Mutating a minibinder against an L-selectin-like protein from Haliotis

The target is an L-selectin-like protein from Haliotis, possibly a single domain of it: MGKRCIKVVTDPLNRNSARDHCKDYSADLITLENQAKIGEIRDFMVANGHGSGNERYWTGASQINGGWLWMNNGMTFSSTSDIWCNGEPSDITEECAAIASPTFPCIFDVVCSGTYKFVCEIQF

The starting binder was: MSEEIKKKYKLFGELLKEVYKEEVKKNGKEPTSEEELKELKERFKKVLKEHGLEELFKKEYFYMLDN

Computed backbone of the complex, before any changes:
């Protein structure tokens, strides 16, 4: 577990285009491994003026073969993980996941073609 | 986005990764204390300035997470 540098991008894109944008920085979409990291993300986003309104942000989560993983490192995580918002994931056909809100950054599953803001992460 | 801008973004990310690797190699460990992280952040700022990328840093805010 190493240090990381994050950037919040406020120009909305679909998930794959958002990932391509992060790759332009030699980064990838953010991973949300545990509640401690989620807390740091919340604190950063709120301190920097994110969190007014219903703003959603792409993550690097992807559903593949019925399971969830982080695209950046291939690590799998459970559909019952505590990082999901209550009642999520709600639709087996939704293969992407986004942060629900900067002030309450649990994730929820969505169709990948939607357009959202996103968070890039440089992992050292 | 233009190819010139893409090159700047790529250089930005690669410079930060390289500076981090050099600090770990120099010190024999990852930075963990507040003092070590402050020194690393100052080194990042210096290297970005030397490569003319400080404007990108101001415009596209990056934050160091300890996780």
């Amino acid at each position: 577990m190493g240090k990381r540098c994050i950037k919040v991008v406020t120009d909305p894109l679909n998930r794959n285009s958002a990932r391509d944008h992060c790759k332009d920085y030699s980064a990838d979409l953010i991973t949300l491994e545990n509640q401690a990291k989620i807390g740091e993300i919340r604190d950063f986003m709120v301190a920097n003026g994110h969190g007014s309104g219903n703003e959603r942000y792409w993550t690097g989560a992807s559903q593949i073969n019925g399971g969830w993983l982080w695209m950046n490192n291939g690590m799998t995580f459970s559909s019952t993980s505590d990082i999901w918002c209550n009642g999520e994931p709600s639709d087996i056909t939704e293969e992407c996941a986004a942060i629900a809100s900067p002030t309450f950054p649990c994730i929820f599953d969505v169709v990948c073609s939607g357009t959202y803001k996103f968070v890039c992460e440089i992992q050292f | 986005m233009s190819e010139e801008i893409k090159k700047k973004y790529k250089l930005f990310g690669e410079l930060l990764k390289e500076v981090y690797k050099e600090e770990v190699k120099k010190n024999g460990k990852e930075p963990t204390s507040e003092e070590e992280l402050k020194e690393l952040k100052e080194r990042f700022k210096k290297v970005l300035k030397e490569h003319g990328l400080e404007e990108l840093f101001k415009k596209e805010y990056f934050y160091m997470l300890d996780n």

All structures and binding effects described here were computed, and none were measured.

The first variant was Leu16Asp/Leu37Ile/Tyr63Phe/Asp66Asn. The starting binder had no reliable placement on the target, so the old residues had no known partners. The variant was predicted to bind worse and was dropped. It had no reliable placement either, leaving the loss unexplained.

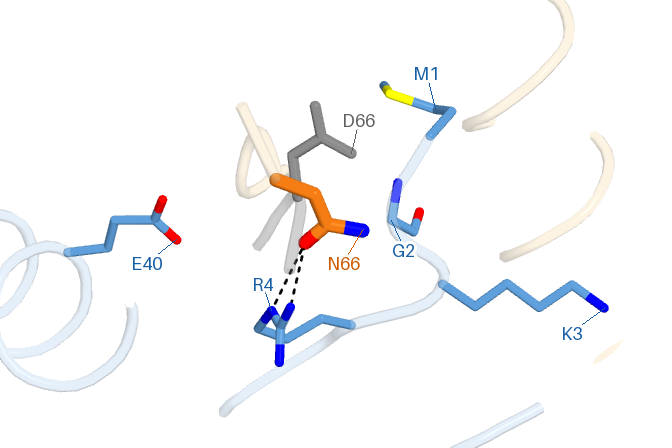
Binder Asp66Asn is shown with target Lys3, Arg4 and Glu40, with the old side chain gray, the new one orange and target residues blue. The close-ups each come from a single predicted structure, whose polar contacts are dashed; the text counts only contacts that most of the models share.

Glu30Leu/Phe44Tyr/Glu60Gln changed the binder in a loop and in its second and third helices, again without known contacts. Predicted binding was worse. The pose remained uncertain, and no single mutation could be blamed.

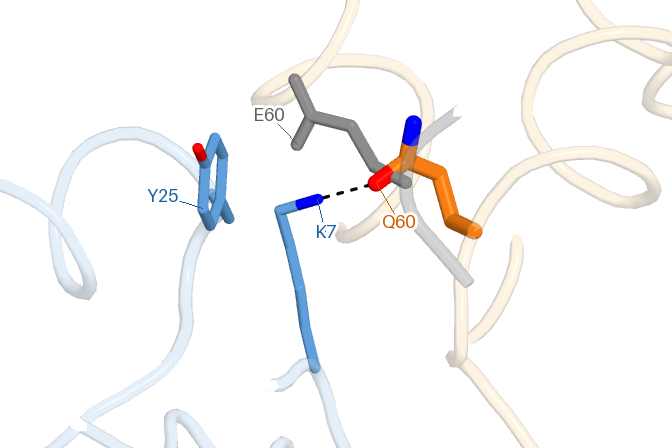
Binder Glu60Gln is shown with target Lys7 and Tyr25.

Leu16Ala/Phe62Pro/Tyr63Val/Asn67Asp altered the first helix and the C-terminal tail, neither yet reliably docked. It was predicted to bind worse. Proline lacks a backbone NH and may have hindered the adjoining strand, but no dependable pose supported that idea.

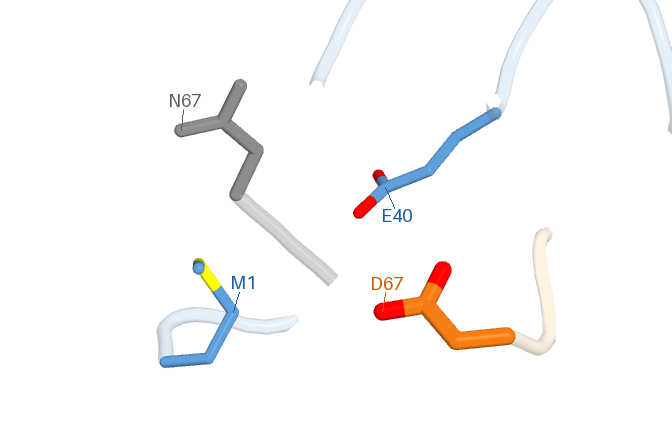
Binder Asn67Asp is shown with target Met1 and Glu40, the old binder overlaid on the new pose.

Glu14Asn replaced an acid in the first helix that had no established partner. Predicted binding stayed about the same. Asn14 hydrogen-bonded to target Ser26, apparently to little benefit, and was not kept.

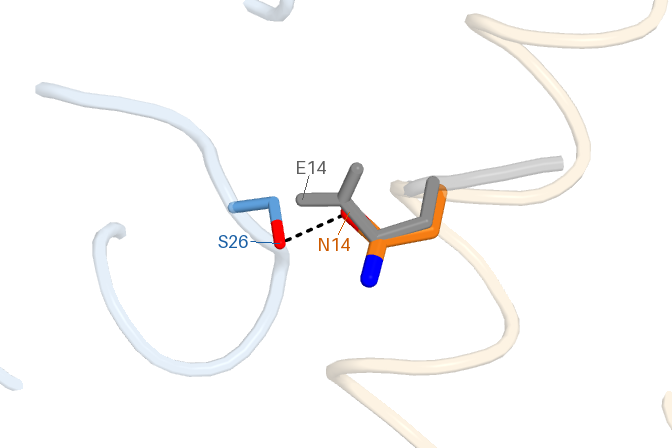
Binder Glu14Asn is shown with target Ser26.

Phe12Met/Leu37Ile/Tyr63His also changed residues with no assignable contacts. It was predicted to bind about as well as the start. Its pose was still unsettled, and it was set aside.

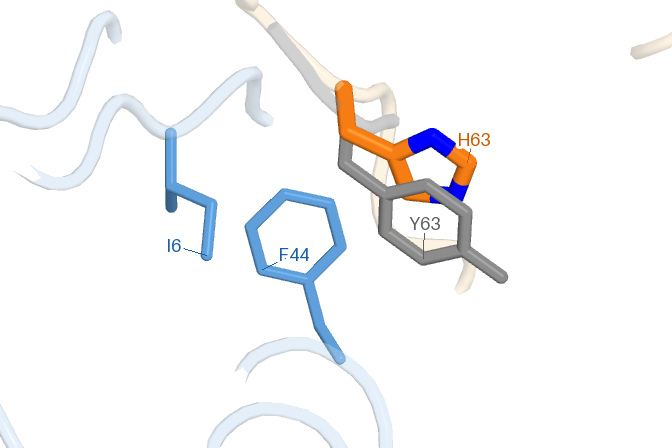
Binder Tyr63His is shown with target Ile6 and Phe44.

Lys17Asn/Tyr20Ile/Tyr61Ser shrank two side chains in the first helix and one in a loop, all without known partners. The prediction was for worse binding. Losing aromatic surface might have mattered, though the docking was too uncertain to say.

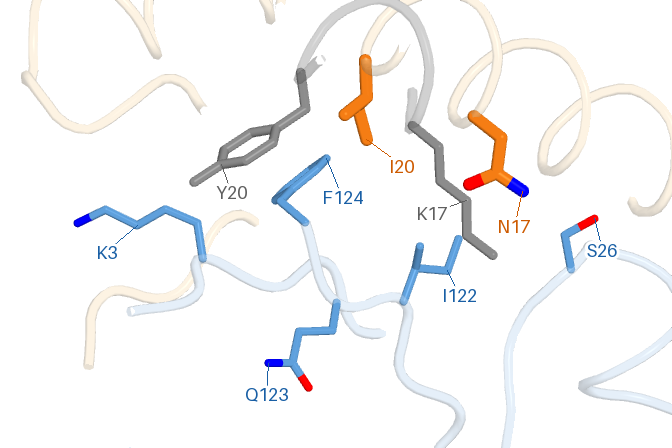
Binder Lys17Asn/Tyr20Ile is shown with target Lys3, Ser26, Ile122 and Phe124.

Glu60Ala removed an acid of unknown role from the third helix. Predicted binding hardly moved, no clear pose emerged, and the mutation was left behind.

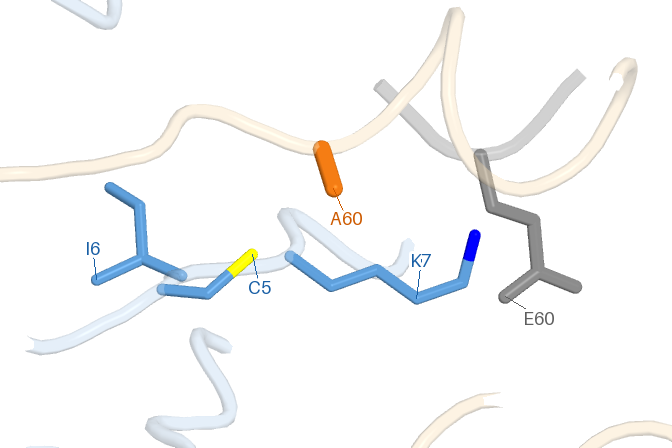
Binder Glu60Ala is shown with target Cys5, Ile6 and Lys7, the old binder overlaid on the new pose.

Leu16Ile swapped a first-helix leucine with no known partner for its isomer. Binding was predicted to be essentially unchanged. The placement stayed doubtful, and the start remained the working design.

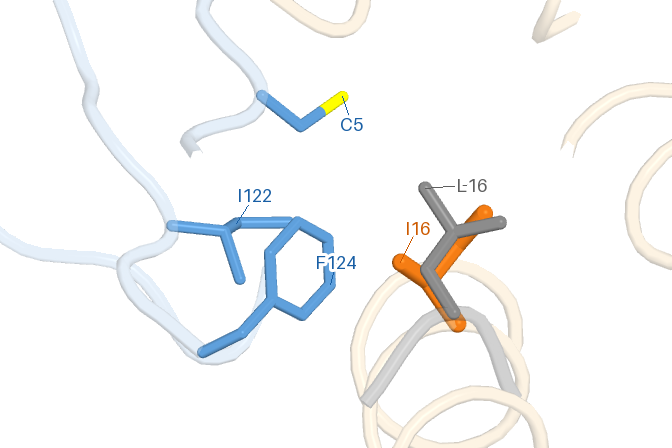
Binder Leu16Ile is shown with target Cys5, Ile122 and Phe124.

Tyr9Lys replaced a first-helix aromatic that had no established contact. This variant was predicted to bind better and became the working design. The binder now had a credible pose, with Lys9 against target Tyr25. Lysine's methylene chain can lie along a ring, and its positive tip probably suited the neighboring target Asp24.

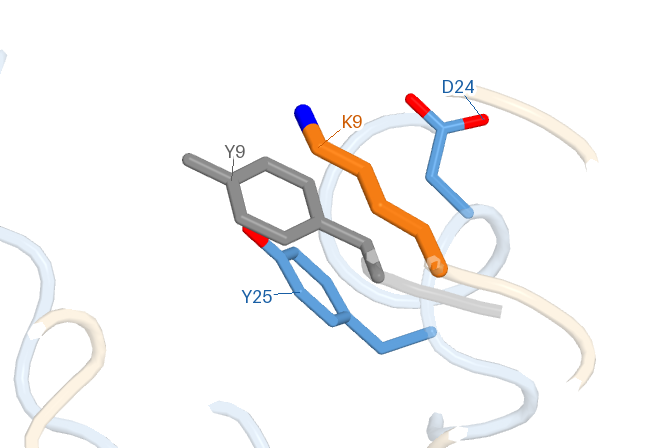
Binder Tyr9Lys is shown with target Asp24 and Tyr25.

Lys9Glu reversed the charge of the residue resting on target Tyr25. Predicted binding got worse, so Lys9 stayed. The pose became uncertain again. Since neither tyrosine nor glutamate had settled it, a flexible, positive side chain seemed to fit best beside target Asp24.

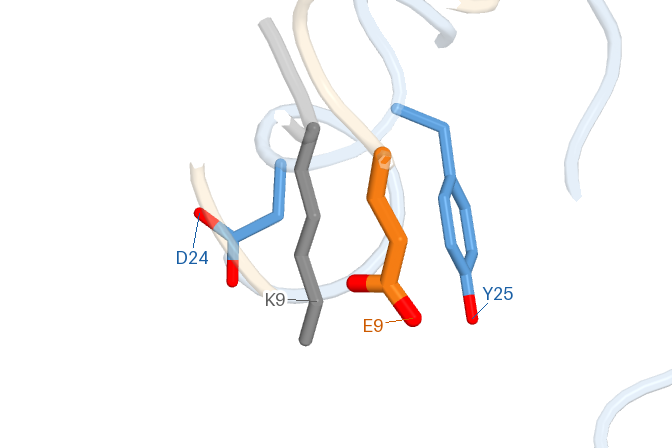
Binder Lys9Glu is shown with target Asp24 and Tyr25.

Next came Glu60Asp/Tyr61Lys/Asp66Val. Glu60 had no lasting contact, Tyr61 grazed target Ile6 and Lys7, and Asp66, in the binder's strand, hydrogen-bonded through its backbone to target Lys3. The variant was predicted to bind far better, and all three mutations were carried forward.

Asp60 packed against target Lys7, while Lys61 remained peripheral. Val66 made a backbone-to-backbone hydrogen bond with target Arg4 and packed on target Ile6 and Phe44. Binder Tyr63 gained target Ile6, Asn48 and His50, while binder Leu65 left target Ile6 and Glu40. Valine favors strands and suits a nonpolar patch better than aspartate, so improved strand pairing was a plausible cause, though no mutation was tested alone.

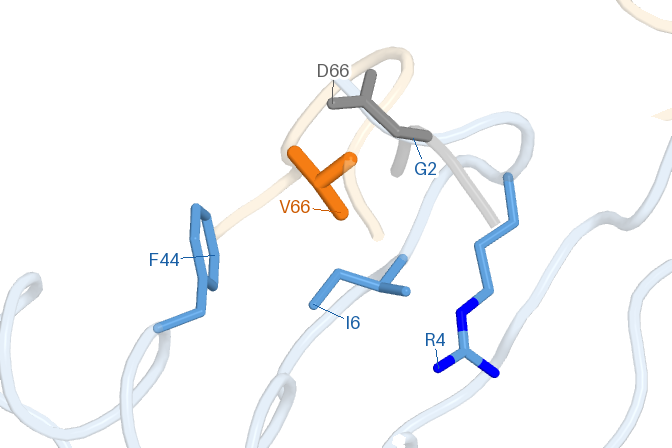
Binder Asp66Val is shown with target Arg4, Ile6 and Phe44, the old binder overlaid on the new pose.

In Glu14Tyr/Glu30Pro/Lys61Leu/Tyr63Met, the old Glu14 lay against target Ser26, Glu30 had no steady partner, and Lys61 skimmed target Ile6 through Val8. Tyr63 paired its backbone with target Ile6, packed on target Ile6, Phe44 and Asn48, and hydrogen-bonded to target His50. Predicted binding was far worse, and the variant was discarded.

Tyr14 only brushed target Ser26, Pro30 stayed clear, and Leu61 and Met63 both settled on target Cys5. The backbone bonds from binder positions 63 and 65 to target Ile6 and Arg4 disappeared. The strand had apparently slipped out of alignment, and the new nonpolar contacts did not compensate.

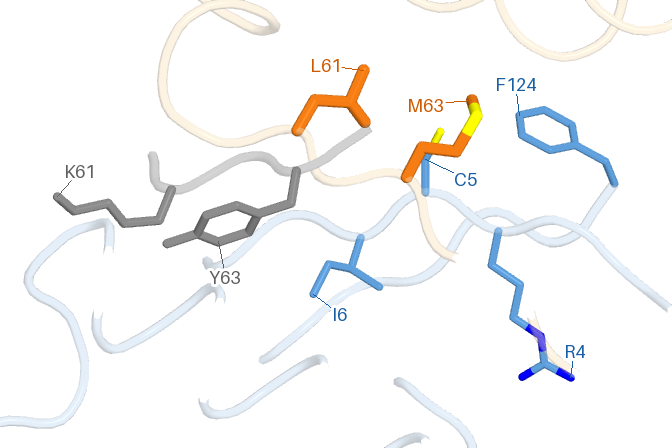
Binder Tyr63Met/Lys61Leu is shown with target Arg4, Cys5 and Ile6, the old binder overlaid on the new pose.

Leu37Ile changed a second-helix residue with no steady target contact. It was predicted to bind better and joined the working design. Ile37 packed on target Lys3, although binder Phe12 loosened from target Ile122. The different branching probably let it meet the lysine's aliphatic stem. Earlier variants containing this mutation had shown no gain, perhaps because they lacked a settled pose or their other mutations masked it.

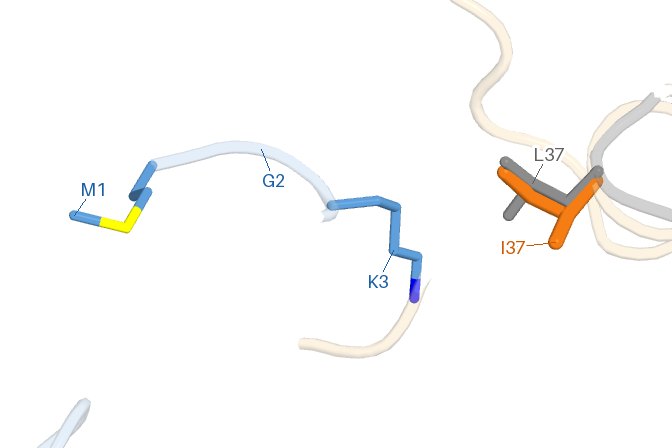
Binder Leu37Ile is shown with target Met1, Gly2 and Lys3.

Phe62Leu/Tyr63Phe/Val66Ser followed. Phe62 had packed on target Cys5, Ile6, Lys7, Tyr25 and Ile122. Tyr63 had touched target Ile6, Phe44, Asn48 and His50, and Val66 had paired with target Arg4 while packing on target Ile6 and Phe44. This variant was predicted to bind far worse and was not kept.

Leu62 only grazed target Cys5 and Ile6, and Phe63 retained just its backbone bond and packing with target Ile6. Ser66 traded the strand pairing and packing for hydrogen bonds to target Glu40. The likely cost was lost nonpolar packing at positions 62 and 66, though their shares could not be separated.

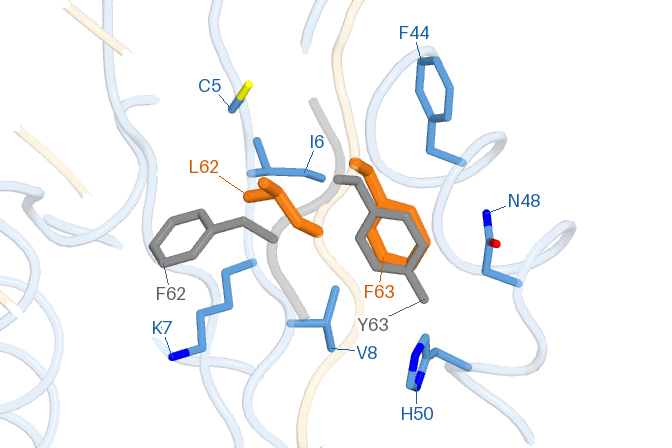
Binder Tyr63Phe/Phe62Leu is shown with target Cys5, Ile6, Lys7, Phe44 and His50.

Phe12Met/Leu56Ile/Tyr63Asn/Val66Phe changed Phe12, which lightly touched target Tyr25 and Ile122, and Leu56, which had no steady contact. Tyr63 and Val66 still paired with the target strand and covered target Ile6 and Phe44. Binding was predicted to be better, making this the working design.

Met12 packed on target Tyr25, and Ile56 grazed it. Asn63 kept the backbone bond to target Ile6 and the packing on target Phe44, while Phe66 spread over target Lys3, Arg4 and Phe124. Binder Tyr20 and Pro31 also reached target Lys3, and binder Phe57 took over from Phe62 on target Cys5. Binder Lys9 left target Asp24, and binder Asp60 left target Lys7. The new packing may have outweighed these losses, with no one mutation earning the credit. The tyrosine's bond to target His50 was evidently dispensable in this combination.

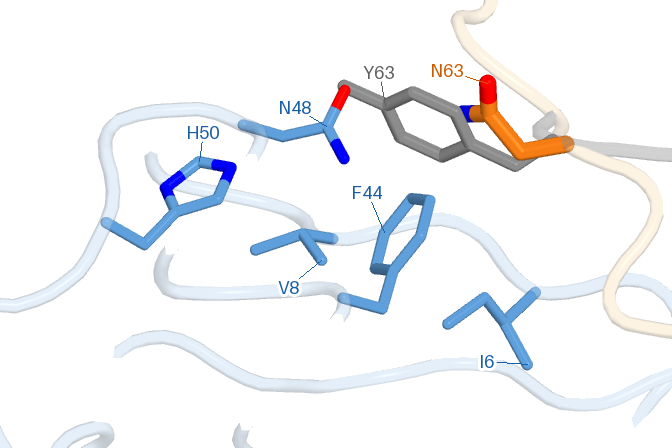
Binder Tyr63Asn is shown with target Ile6, Phe44, Asn48 and His50.

Glu14Asp shortened a side chain that by then only brushed target Ser26. Predicted binding was about the same, and Glu14 was retained. Asp14 hydrogen-bonded to target Ser26, but binder Gly13 lost its backbone bond to target Tyr25. As with Asn14, a bond to this serine seemed to bring little net benefit.

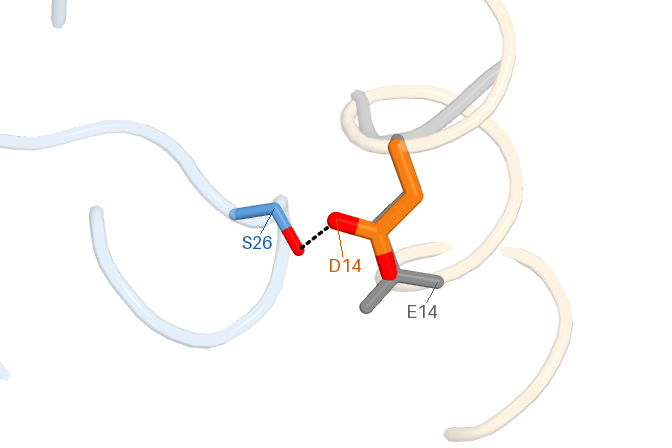
Binder Glu14Asp is shown with target Ser26.

Lys10Leu/Gly13Trp/Leu16Val/Tyr20Ile rebuilt the contact face of the first helix. Lys10 had hydrogen-bonded with target Lys23, Asp24 and Ser26, and Gly13 with the backbone of target Tyr25. Leu16 had packed on target Phe124, and Tyr20 on target Lys3 and Phe124. The prediction was for far worse binding, and the variant was dropped. No reliable pose remained. Tryptophan probably could not fit where glycine had let the backbones approach, but the lost lysine and the smaller side chains at 16 and 20 could also have contributed.

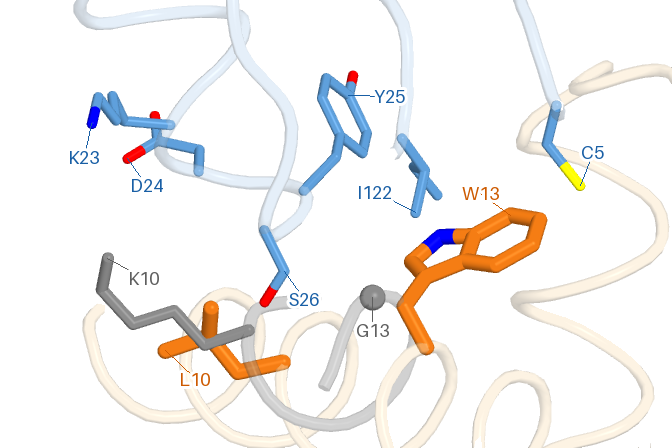
Binder Gly13Trp/Lys10Leu is shown with target Lys23, Asp24, Tyr25 and Ser26.

The best design overall was therefore Tyr9Lys/Phe12Met/Leu37Ile/Leu56Ile/Glu60Asp/Tyr61Lys/Tyr63Asn/Asp66Phe. It had a confidently modelled interface and was predicted to bind far better than the start.

Its sequence was: MSEEIKKKKKLMGELLKEVYKEEVKKNGKEPTSEEEIKELKERFKKVLKEHGLEEIFKKDKFNMLFN

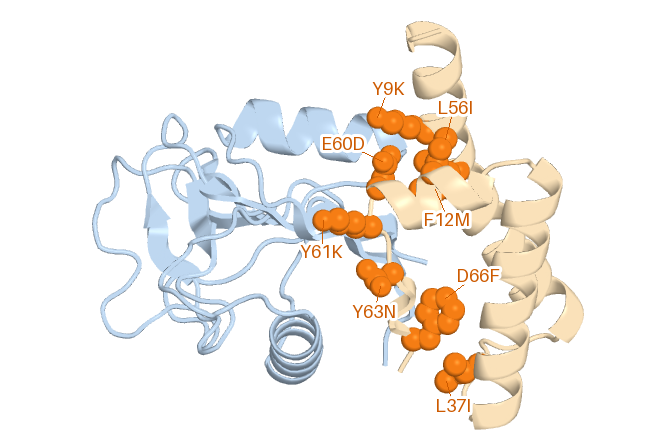
The final complex is shown with the target pale blue, the binder pale orange and side chains that differ from the start as orange spheres.

The predictions favored a binder that paired a strand with the target's N-terminal strand, through backbone bonds from binder positions 63 and 65 to target Ile6 and Arg4. Around that pairing they favored nonpolar packing: binder Phe62 against target Ile6, Lys7, Tyr25 and Ile122, valine or phenylalanine at 66, and Ile37 against target Lys3. Position 63 accepted tyrosine or asparagine, each with the pairing intact.

The first helix supplied the other main contact surface. The favored arrangement put binder Lys9 and Met12 on target Tyr25, with a hydrogen bond from the third helix's Asp60. It kept binder Lys10 and Gly13 close to the target backbone, and binder Leu16, Lys17 and Tyr20 on target Phe124. The predictions argued against an acid at binder position 9 and, less certainly because these came in combinations, against bulk at 13, a smaller residue at 62, a small polar residue at 66, or anything that displaced the strand.